Designing an Antibody Fv Against Ribosomal Protein bS6

The starting design is an antibody Fv with no settled position on its target, the bacterial small ribosomal subunit protein bS6. Every structure and binding effect described here is computed, and none is measured.

Target sequence: MRRYESVFVINPDLMDAEIEATIDKFTGIISSQDGTLFNRENWGRRKLAYRIQKFTRGYYVLTDFAGEPAVVSELERNYKLDDRIIRFLTIKTSDRVDLEAIKAELAAKPAALPEAEKPADESKTPVPVEAIESSGETPETEV

Starting design: VH: QVQLQQWGAGLLKPSETLSLTCGVYGESSFIFFWSWVRQPPGKRLEWIGEIDFFRSTNYHPSLKSRVTISLDMSKNQFSLNLTSVTAADTAVYFCAREHIRIQSSLDPWGQGTLVTVSS VL: DIQMTQSPSFVSASVGDRVTITCRASQGIGNYLAWYQQKPGKAPKLVIYAASNLGSGVPSRFSGSGSGTEFTLTISSLQPEDFATYYCQHDYTLWSFGQGTKLEIK

Structure prediction before any mutation:
Amino acid sequence: MRRYESVFVINPDLMDAEIEATIDKFTGIISSQDGTLFNRENWGRRKLAYRIQKFTRGYYVLTDFAGEPAVVSELERNYKLDDRIIRFLTIKTSDRVDLEAIKAELAAKPAALPEAEKPADESKTPVPVEAIESSGETPETEV
Amino acid sequence: QVQLQQWGAGLLKPSETLSLTCGVYGESSFIFFWSWVRQPPGKRLEWIGEIDFFRSTNYHPSLKSRVTISLDMSKNQFSLNLTSVTAADTAVYFCAREHIRIQSSLDPWGQGTLVTVSS
Amino acid sequence: DIQMTQSPSFVSASVGDRVTITCRASQGIGNYLAWYQQKPGKAPKLVIYAASNLGSGVPSRFSGSGSGTEFTLTISSLQPEDFATYYCQHDYTLWSFGQGTKLEIK
Repeated sequence: MRRYESVFVINPDLMDAEIEATIDKFTGIISSQDGTLFNRENWGRRKLAYRIQKFTRGYYVLTDFAGEPAVVSELERNYKLDDRIIRFLTIKTSDRVDLEAIKAELAAKPAALPEAEKPADESKTPVPVEAIESSGETPETEV
Repeated sequence: QVQLQQWGAGLLKPSETLSLTCGVYGESSFIFFWSWVRQPPGKRLEWIGEIDFFRSTNYHPSLKSRVTISLDMSKNQFSLNLTSVTAADTAVYFCAREHIRIQSSLDPWGQGTLVTVSS
Repeated sequence: DIQMTQSPSFVSASVGDRVTITCRASQGIGNYLAWYQQKPGKAPKLVIYAASNLGSGVPSRFSGSGSGTEFTLTISSLQPEDFATYYCQHDYTLWSFGQGTKLEIK
């Protein structure tokens, strides 16, 4: 049993309910392949002004799980087939899993801040010029 | 505990290419952004650029024409190339890890490499 | 570009003192601010992220506050290992660092 991190990026223009359904689909694949999900972090819709090349726009989800390599194979096969998934990457973080060490690691983590999808003051979020090229996604999103 | 170690040549002549490499140790995850920052003698820190786990890059506009940052996941390394150096490029260069999920978080940093461009 | 200005540029203080350092942004940056500690010849070390959260392994005597344009770093009871230069930094737009505040022993 090995430990993995998998990041997937969902089309940010989908409705929140469809984003939630997408997250449930892919976390469900982990459990259906007898994987163990340790942590899931919804990093949210990211619109990073200094990343004006459009590669950073999306709804980012990180999963941290254990399983056999077949979990990763099935997960990535489904990512490739789903047009709601813009990008993904899966990395093996450990060849061995110590469940008690992982539980201690997660309990020691500070509570994650909400993802930076909304700055404290929306009126001061810059809108890069290149962000206009992607404005068809939602001009009303936090800029 | 994640550690970053850097290496590369620290003494260059004008017009040469600066080349530095940063190795990532103690953690095999590359689901982060990887940054280079420099500090000229006695001056403030200056961000150079970053590369993400999809290999997308973002560079400081003043350096964009001369900078290349690369990522090699098979070696757990990322690198900086800065072409056509001048005396203005003399600085201590640092690599650092950036958390995408938490804002304003460069942690950990490499040990630093003093790069001197002679006349 | 968003300019970051720290004050004071220099602090002379004694062990046990409370020290406050201010960072001002030329435009609002939400809570997208970090504080770093740097000792001579060493790399910076993260102290505070997202304006108010302690970095890993940072003692609880450090605290950060503020949002928008004005931010503070406070050390509630100064220790010998806290004498260093402190930098603020934002990543709201193009990354920018403050000019630093040098904290020296009196």

The prefixes H: and L: mark the antibody's heavy and light chains, each numbered sequentially, and unprefixed residues belong to the target. Each mutant is compared with the baseline, the best design so far.

The first mutant combines H:F33W, L:N53Y and L:Y92E, which leave predicted affinity about unchanged. H:Trp33 rests against Tyr60, L:Tyr53 meets Leu113, and L:Glu92 grazes Lys47 and Arg57. These pairings are chemically reasonable but bring no clear gain, so the baseline stays.

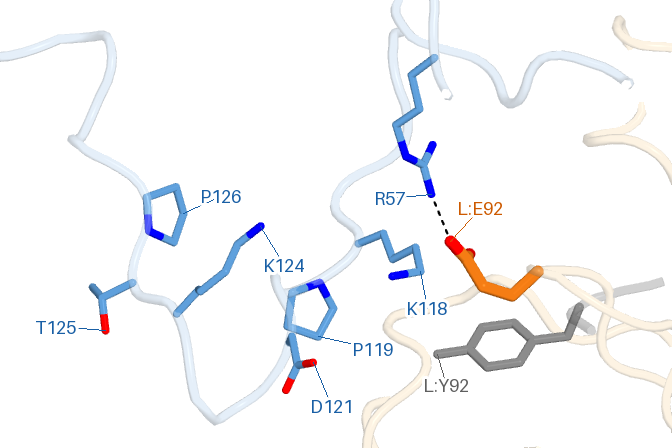
L:Y92E near Arg57, Lys118 and Pro119, with the old side chain gray, the new one orange and target residues blue. Each close-up shows one of several predicted models, with close polar atoms joined by dashes; the description keeps to bonds found in a majority of the models.

The mutant with H:I31F, H:F54V and L:A50F is predicted to bind less avidly than the baseline. It adds aromatic rings in CDR-H1 and CDR-L2 and removes one from CDR-H2. Neither design docks reliably, so no contacts explain the loss. The edits are dropped.

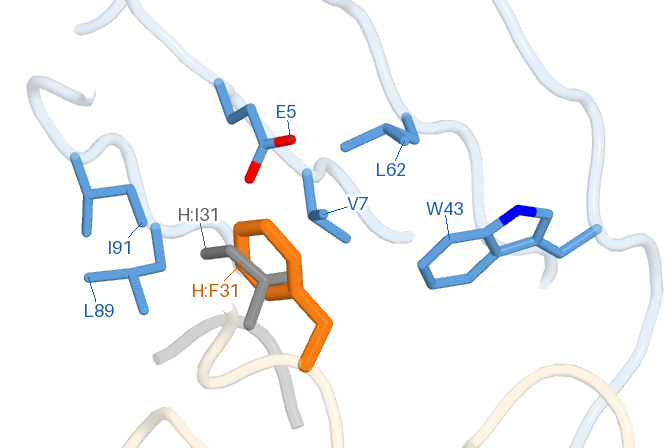
H:I31F with Val7, Trp43, Leu62 and Leu89.

Together, H:F54T, H:R101Y and L:Y32F seem to hurt predicted binding. They remove a ring from CDR-H2, a positive charge from CDR-H3 and a hydroxyl from CDR-L1. The placement remains uncertain, leaving the cause open, and none is kept.

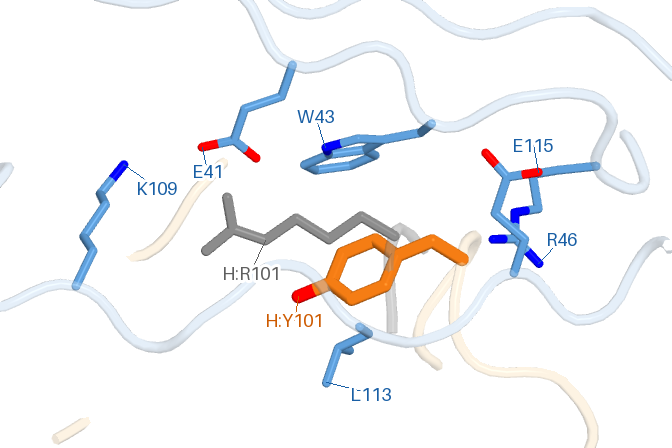
H:R101Y with Glu41, Trp43, Arg46 and Leu113.

If H:F54L and L:Y32W are introduced, binding is expected to be impaired. Leucine keeps H:54 hydrophobic and tryptophan enlarges the ring at L:32, but there is still no dependable interface to interpret. The baseline is unchanged.

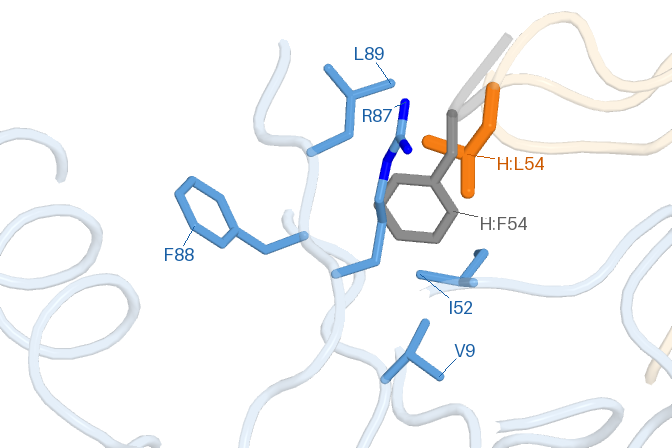
H:F54L with Val9, Arg87, Phe88 and Leu89.

The edits H:F54Q, L:D91M and L:W95M lower predicted affinity and are discarded. This mutant also fails to settle on the target. Every mutant so far that replaces H:Phe54 has lost ground, which suggests that its ring matters, although other edits always accompany the change.

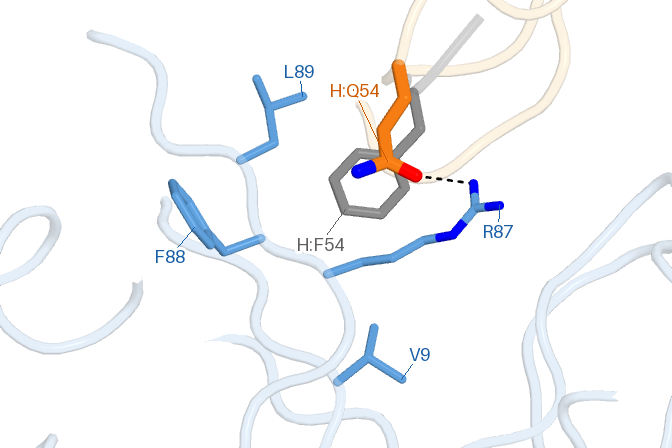
H:F54Q with Val9, Arg87, Phe88 and Leu89.

The mutant with H:F30W and L:W95I is predicted to bind more avidly than the baseline, and it takes up a defined position. H:Trp30 in CDR-H1 lies across Val7, Leu89, Thr90 and Ile91, while L:Ile95 in CDR-L3 only brushes Lys47. A broad indole suits this largely hydrophobic strand surface and plausibly anchors the antibody, though removing bulk at L:95 may also help. This becomes the baseline.

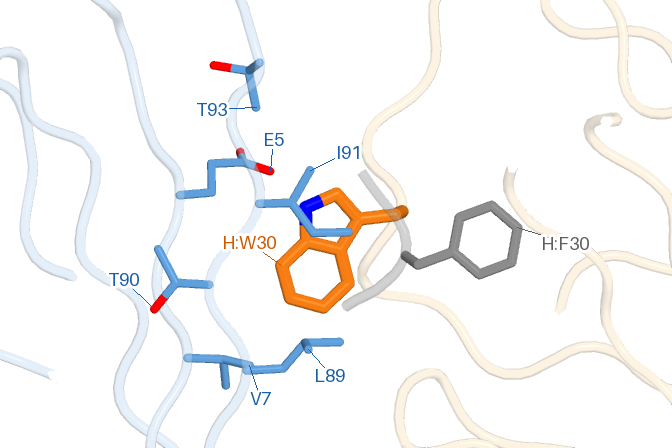
H:F30W with Glu5, Val7, Leu89 and Ile91.

The pair H:I100P and L:N31D seems to hurt predicted binding badly, and the defined placement is lost. In the baseline, H:Ile100 in CDR-H3 presses against Trp43, Arg46 and Lys47, and its backbone forms a hydrogen bond with Arg46. Proline has no amide hydrogen and restricts the backbone, so it could disrupt this arrangement. L:Asn31 has no persistent contact, making the proline the likelier cause. Both edits are rejected.

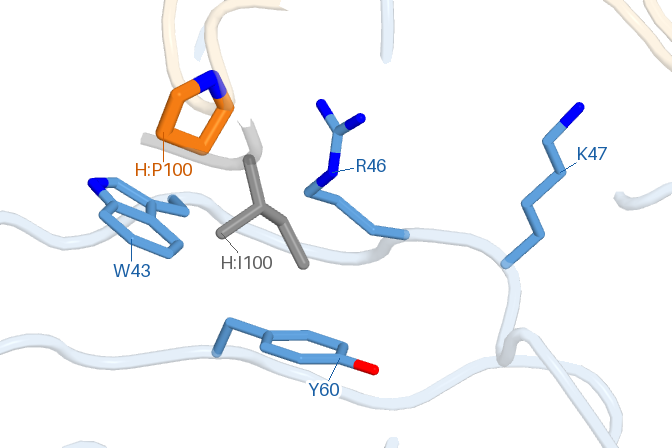
H:I100P with Trp43, Arg46, Lys47 and Tyr60.

With H:I100L, H:Q103L and L:T93D, the predicted verdict is improvement. H:Leu100 preserves the isoleucine's contacts, including the backbone hydrogen bond, and also reaches Tyr60. H:103 leaves Leu113 for Arg46 and Ala116, where leucine can cover nonpolar atoms. L:Asp93 lightly touches Lys47, whereas the threonine had no regular partner.

Nearby contacts shift too. H:Arg101 moves from Lys109 and Pro110 to Leu113, H:Ile102 meets Pro114, and L:Asn31 bonds to the backbone of Glu115, while H:Trp30 loses Val7. The gain may reflect a better overall fit to the strands and the adjoining loop. All three edits carry forward.

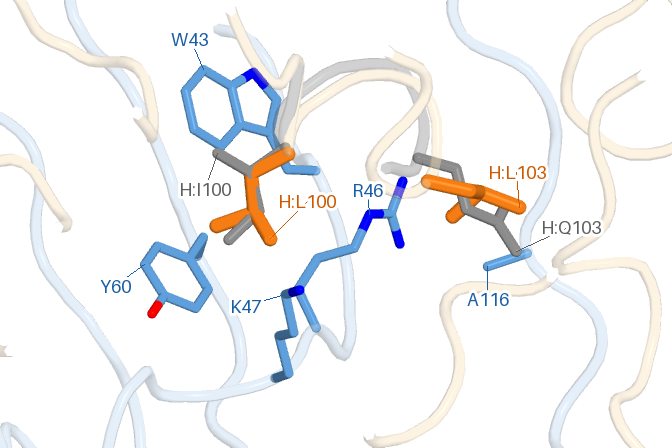
H:I100L and H:Q103L with Trp43, Arg46, Tyr60 and Ala116, the old binder laid onto the new pose.

The combination of H:F33W, H:S105A and L:Y32F raises predicted affinity. H:Trp33 keeps the phenylalanine's contacts with Lys47 and Ala49 and adds Leu48. L:Phe32 gives up the tyrosine's hydrogen bonds to Arg57 and the Arg45 backbone, but lies against Arg57 and Ala116. H:105 has no lasting contact in either form. H:Trp30 regains Val7 as H:Ile31 loses it, and H:Ser29 loses its bond to Glu5.

Broader packing may outweigh the lost hydrogen bonds. H:F33W and L:Y32F each appeared earlier in mutants that brought no gain, so their value may depend on the surrounding sequence. This mutant is the new baseline.

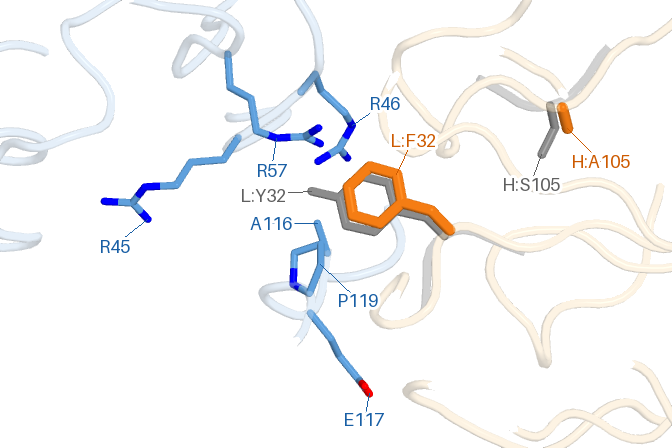
L:Y32F and H:S105A with Arg45, Arg46, Arg57 and Ala116.

The mutant with H:W33Y, H:D52W and L:Y92K is expected to bind far less avidly than the baseline, and it no longer docks convincingly. In the baseline, H:Trp33 and H:Asp52 both touch Ala49, so a tryptophan at H:52 may crowd that spot. L:Tyr92 lies against Arg57 and Pro119, with a backbone hydrogen bond to Arg57, and lysine would bring like charges together there. Any of the edits could be responsible, and all are dropped.

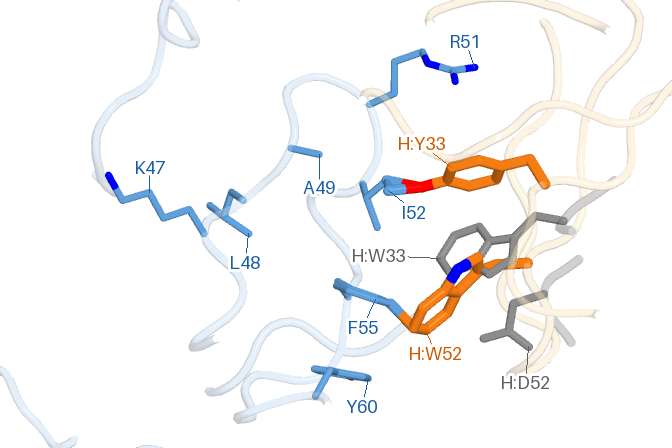
H:W33Y and H:D52W with Lys47, Leu48 and Ala49.

The edits H:F32Y and H:I102L seem not to matter for predicted binding. H:32 makes no sustained contact with or without the hydroxyl, and leucine at H:102 meets Pro114 just as isoleucine does. These conservative changes leave the contacts much the same, and the baseline stands.

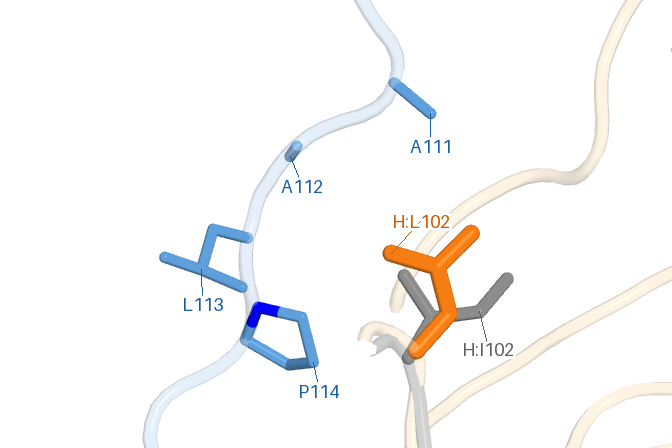
H:I102L with Leu113 and Pro114.

If H:F53W, H:S104I and L:N53Y are introduced, the expected result is severe impairment. H:Phe53 in CDR-H2 sits among Val7, Trp43 and Tyr60, whereas tryptophan trades Trp43 for Leu89. H:Ile104 and L:Tyr53 turn glancing contacts with Lys47 and Pro114, respectively, into fuller ones. Elsewhere, H:Asp52 gains a salt bridge to Arg87, H:Ser29 bonds to Glu5 and H:Ile31 reaches Val7.

However, H:Trp30 loses its hydrogen bond to Glu5 and its packing against Glu5 and Val7. The added bulk may displace this anchor or crowd Lys47, so new contacts need not mean a better fit. The mutant is set aside.

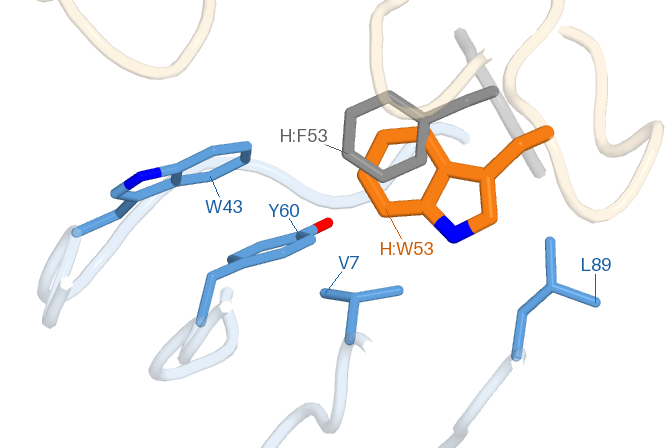
H:F53W with Val7, Trp43, Tyr60 and Leu89.

The edits H:I31R, H:F54V and L:Y92R sharply lower predicted affinity and leave the placement uncertain. Arginine at H:31 replaces a hydrophobic partner for Trp43 and Leu62. Valine is probably too small to cover Val9, Arg87, Phe88 and Leu89 as H:Phe54 does. L:Arg92, like the earlier lysine, would put a positive charge beside Arg57. These possible causes cannot be separated, and the baseline is retained.

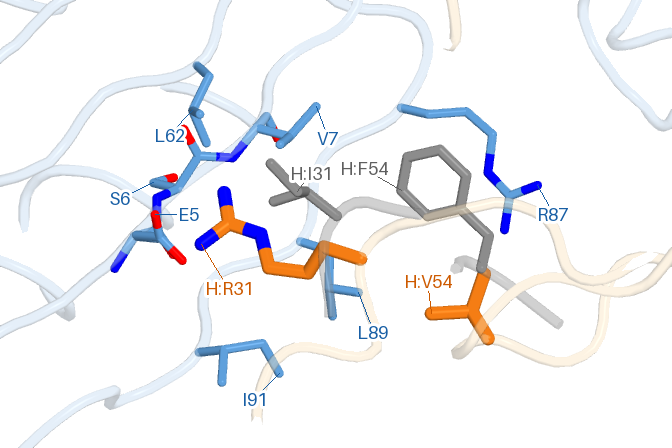
H:F54V and H:I31R with Val7, Leu62, Arg87 and Leu89, the variant laid onto the earlier design's pose.

The mutant with H:H99D and H:S104G is predicted to bind more avidly than the baseline, and both edits are kept. H:99 has no stable contact before or after, and glycine removes the serine's faint touch on Lys47. L:Phe32 now reaches Arg46, and the backbone of L:Asp93 bonds to Lys47. Meanwhile H:Leu100 loses Lys47, H:Ile102 loses Pro114, and H:Arg101 loses a backbone bond to Arg46. The contacts do not clearly explain the gain, but a more flexible, more acidic CDR-H3 may sit better against this basic stretch.

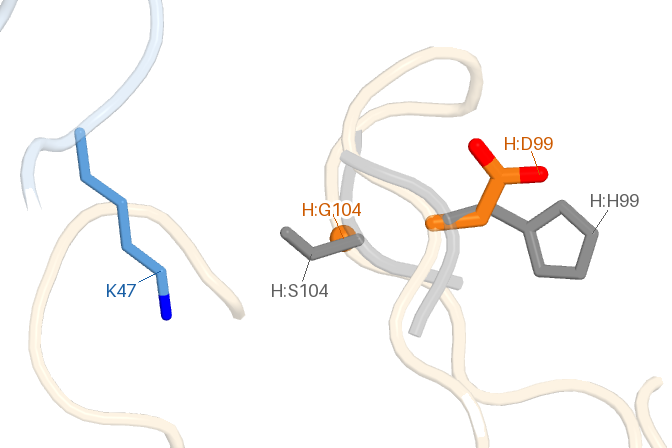
H:S104G and H:H99D with Lys47.

This last mutant is the best design overall, with a confidently modelled interface and far better predicted binding than the start. It carries H:F30W, H:F33W, H:H99D, H:I100L, H:Q103L, H:S104G, H:S105A, L:Y32F, L:T93D and L:W95I.

Final design: VH: QVQLQQWGAGLLKPSETLSLTCGVYGESSWIFWWSWVRQPPGKRLEWIGEIDFFRSTNYHPSLKSRVTISLDMSKNQFSLNLTSVTAADTAVYFCAREDLRILGALDPWGQGTLVTVSS VL: DIQMTQSPSFVSASVGDRVTITCRASQGIGNFLAWYQQKPGKAPKLVIYAASNLGSGVPSRFSGSGSGTEFTLTISSLQPEDFATYYCQHDYDLISFGQGTKLEIK

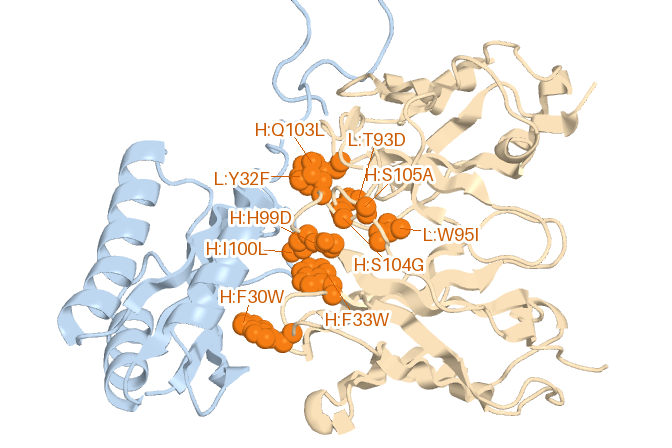
The final complex, with the target pale blue, the binder pale orange and side chains that differ from the start as orange spheres.

The predictions favor a binder that covers the strand surface around Val7, Val9, Trp43, Tyr60, Leu62 and Leu89 with well-fitted hydrophobic side chains: tryptophan at H:30, isoleucine at H:31, phenylalanine at H:53 and H:54, and leucine at H:100, whose backbone also bonds to Arg46. H:Trp33 covers Lys47 to Ala49. Charges are matched, with H:Glu50, H:Glu98 and L:Asp91 forming salt bridges to Lys47, and H:Arg101 to Glu41. The loop from Leu113 to Pro119 takes nonpolar contacts from H:Leu103, L:Phe32 and L:Tyr92, and hydrogen bonds from L:Asn31.

The predictions disfavor proline at H:100, smaller side chains at H:54, positive charge at H:31 or L:92, and extra bulk at H:52, H:53 or H:104. Each of these was tried only alongside other edits, so the warnings remain inferences.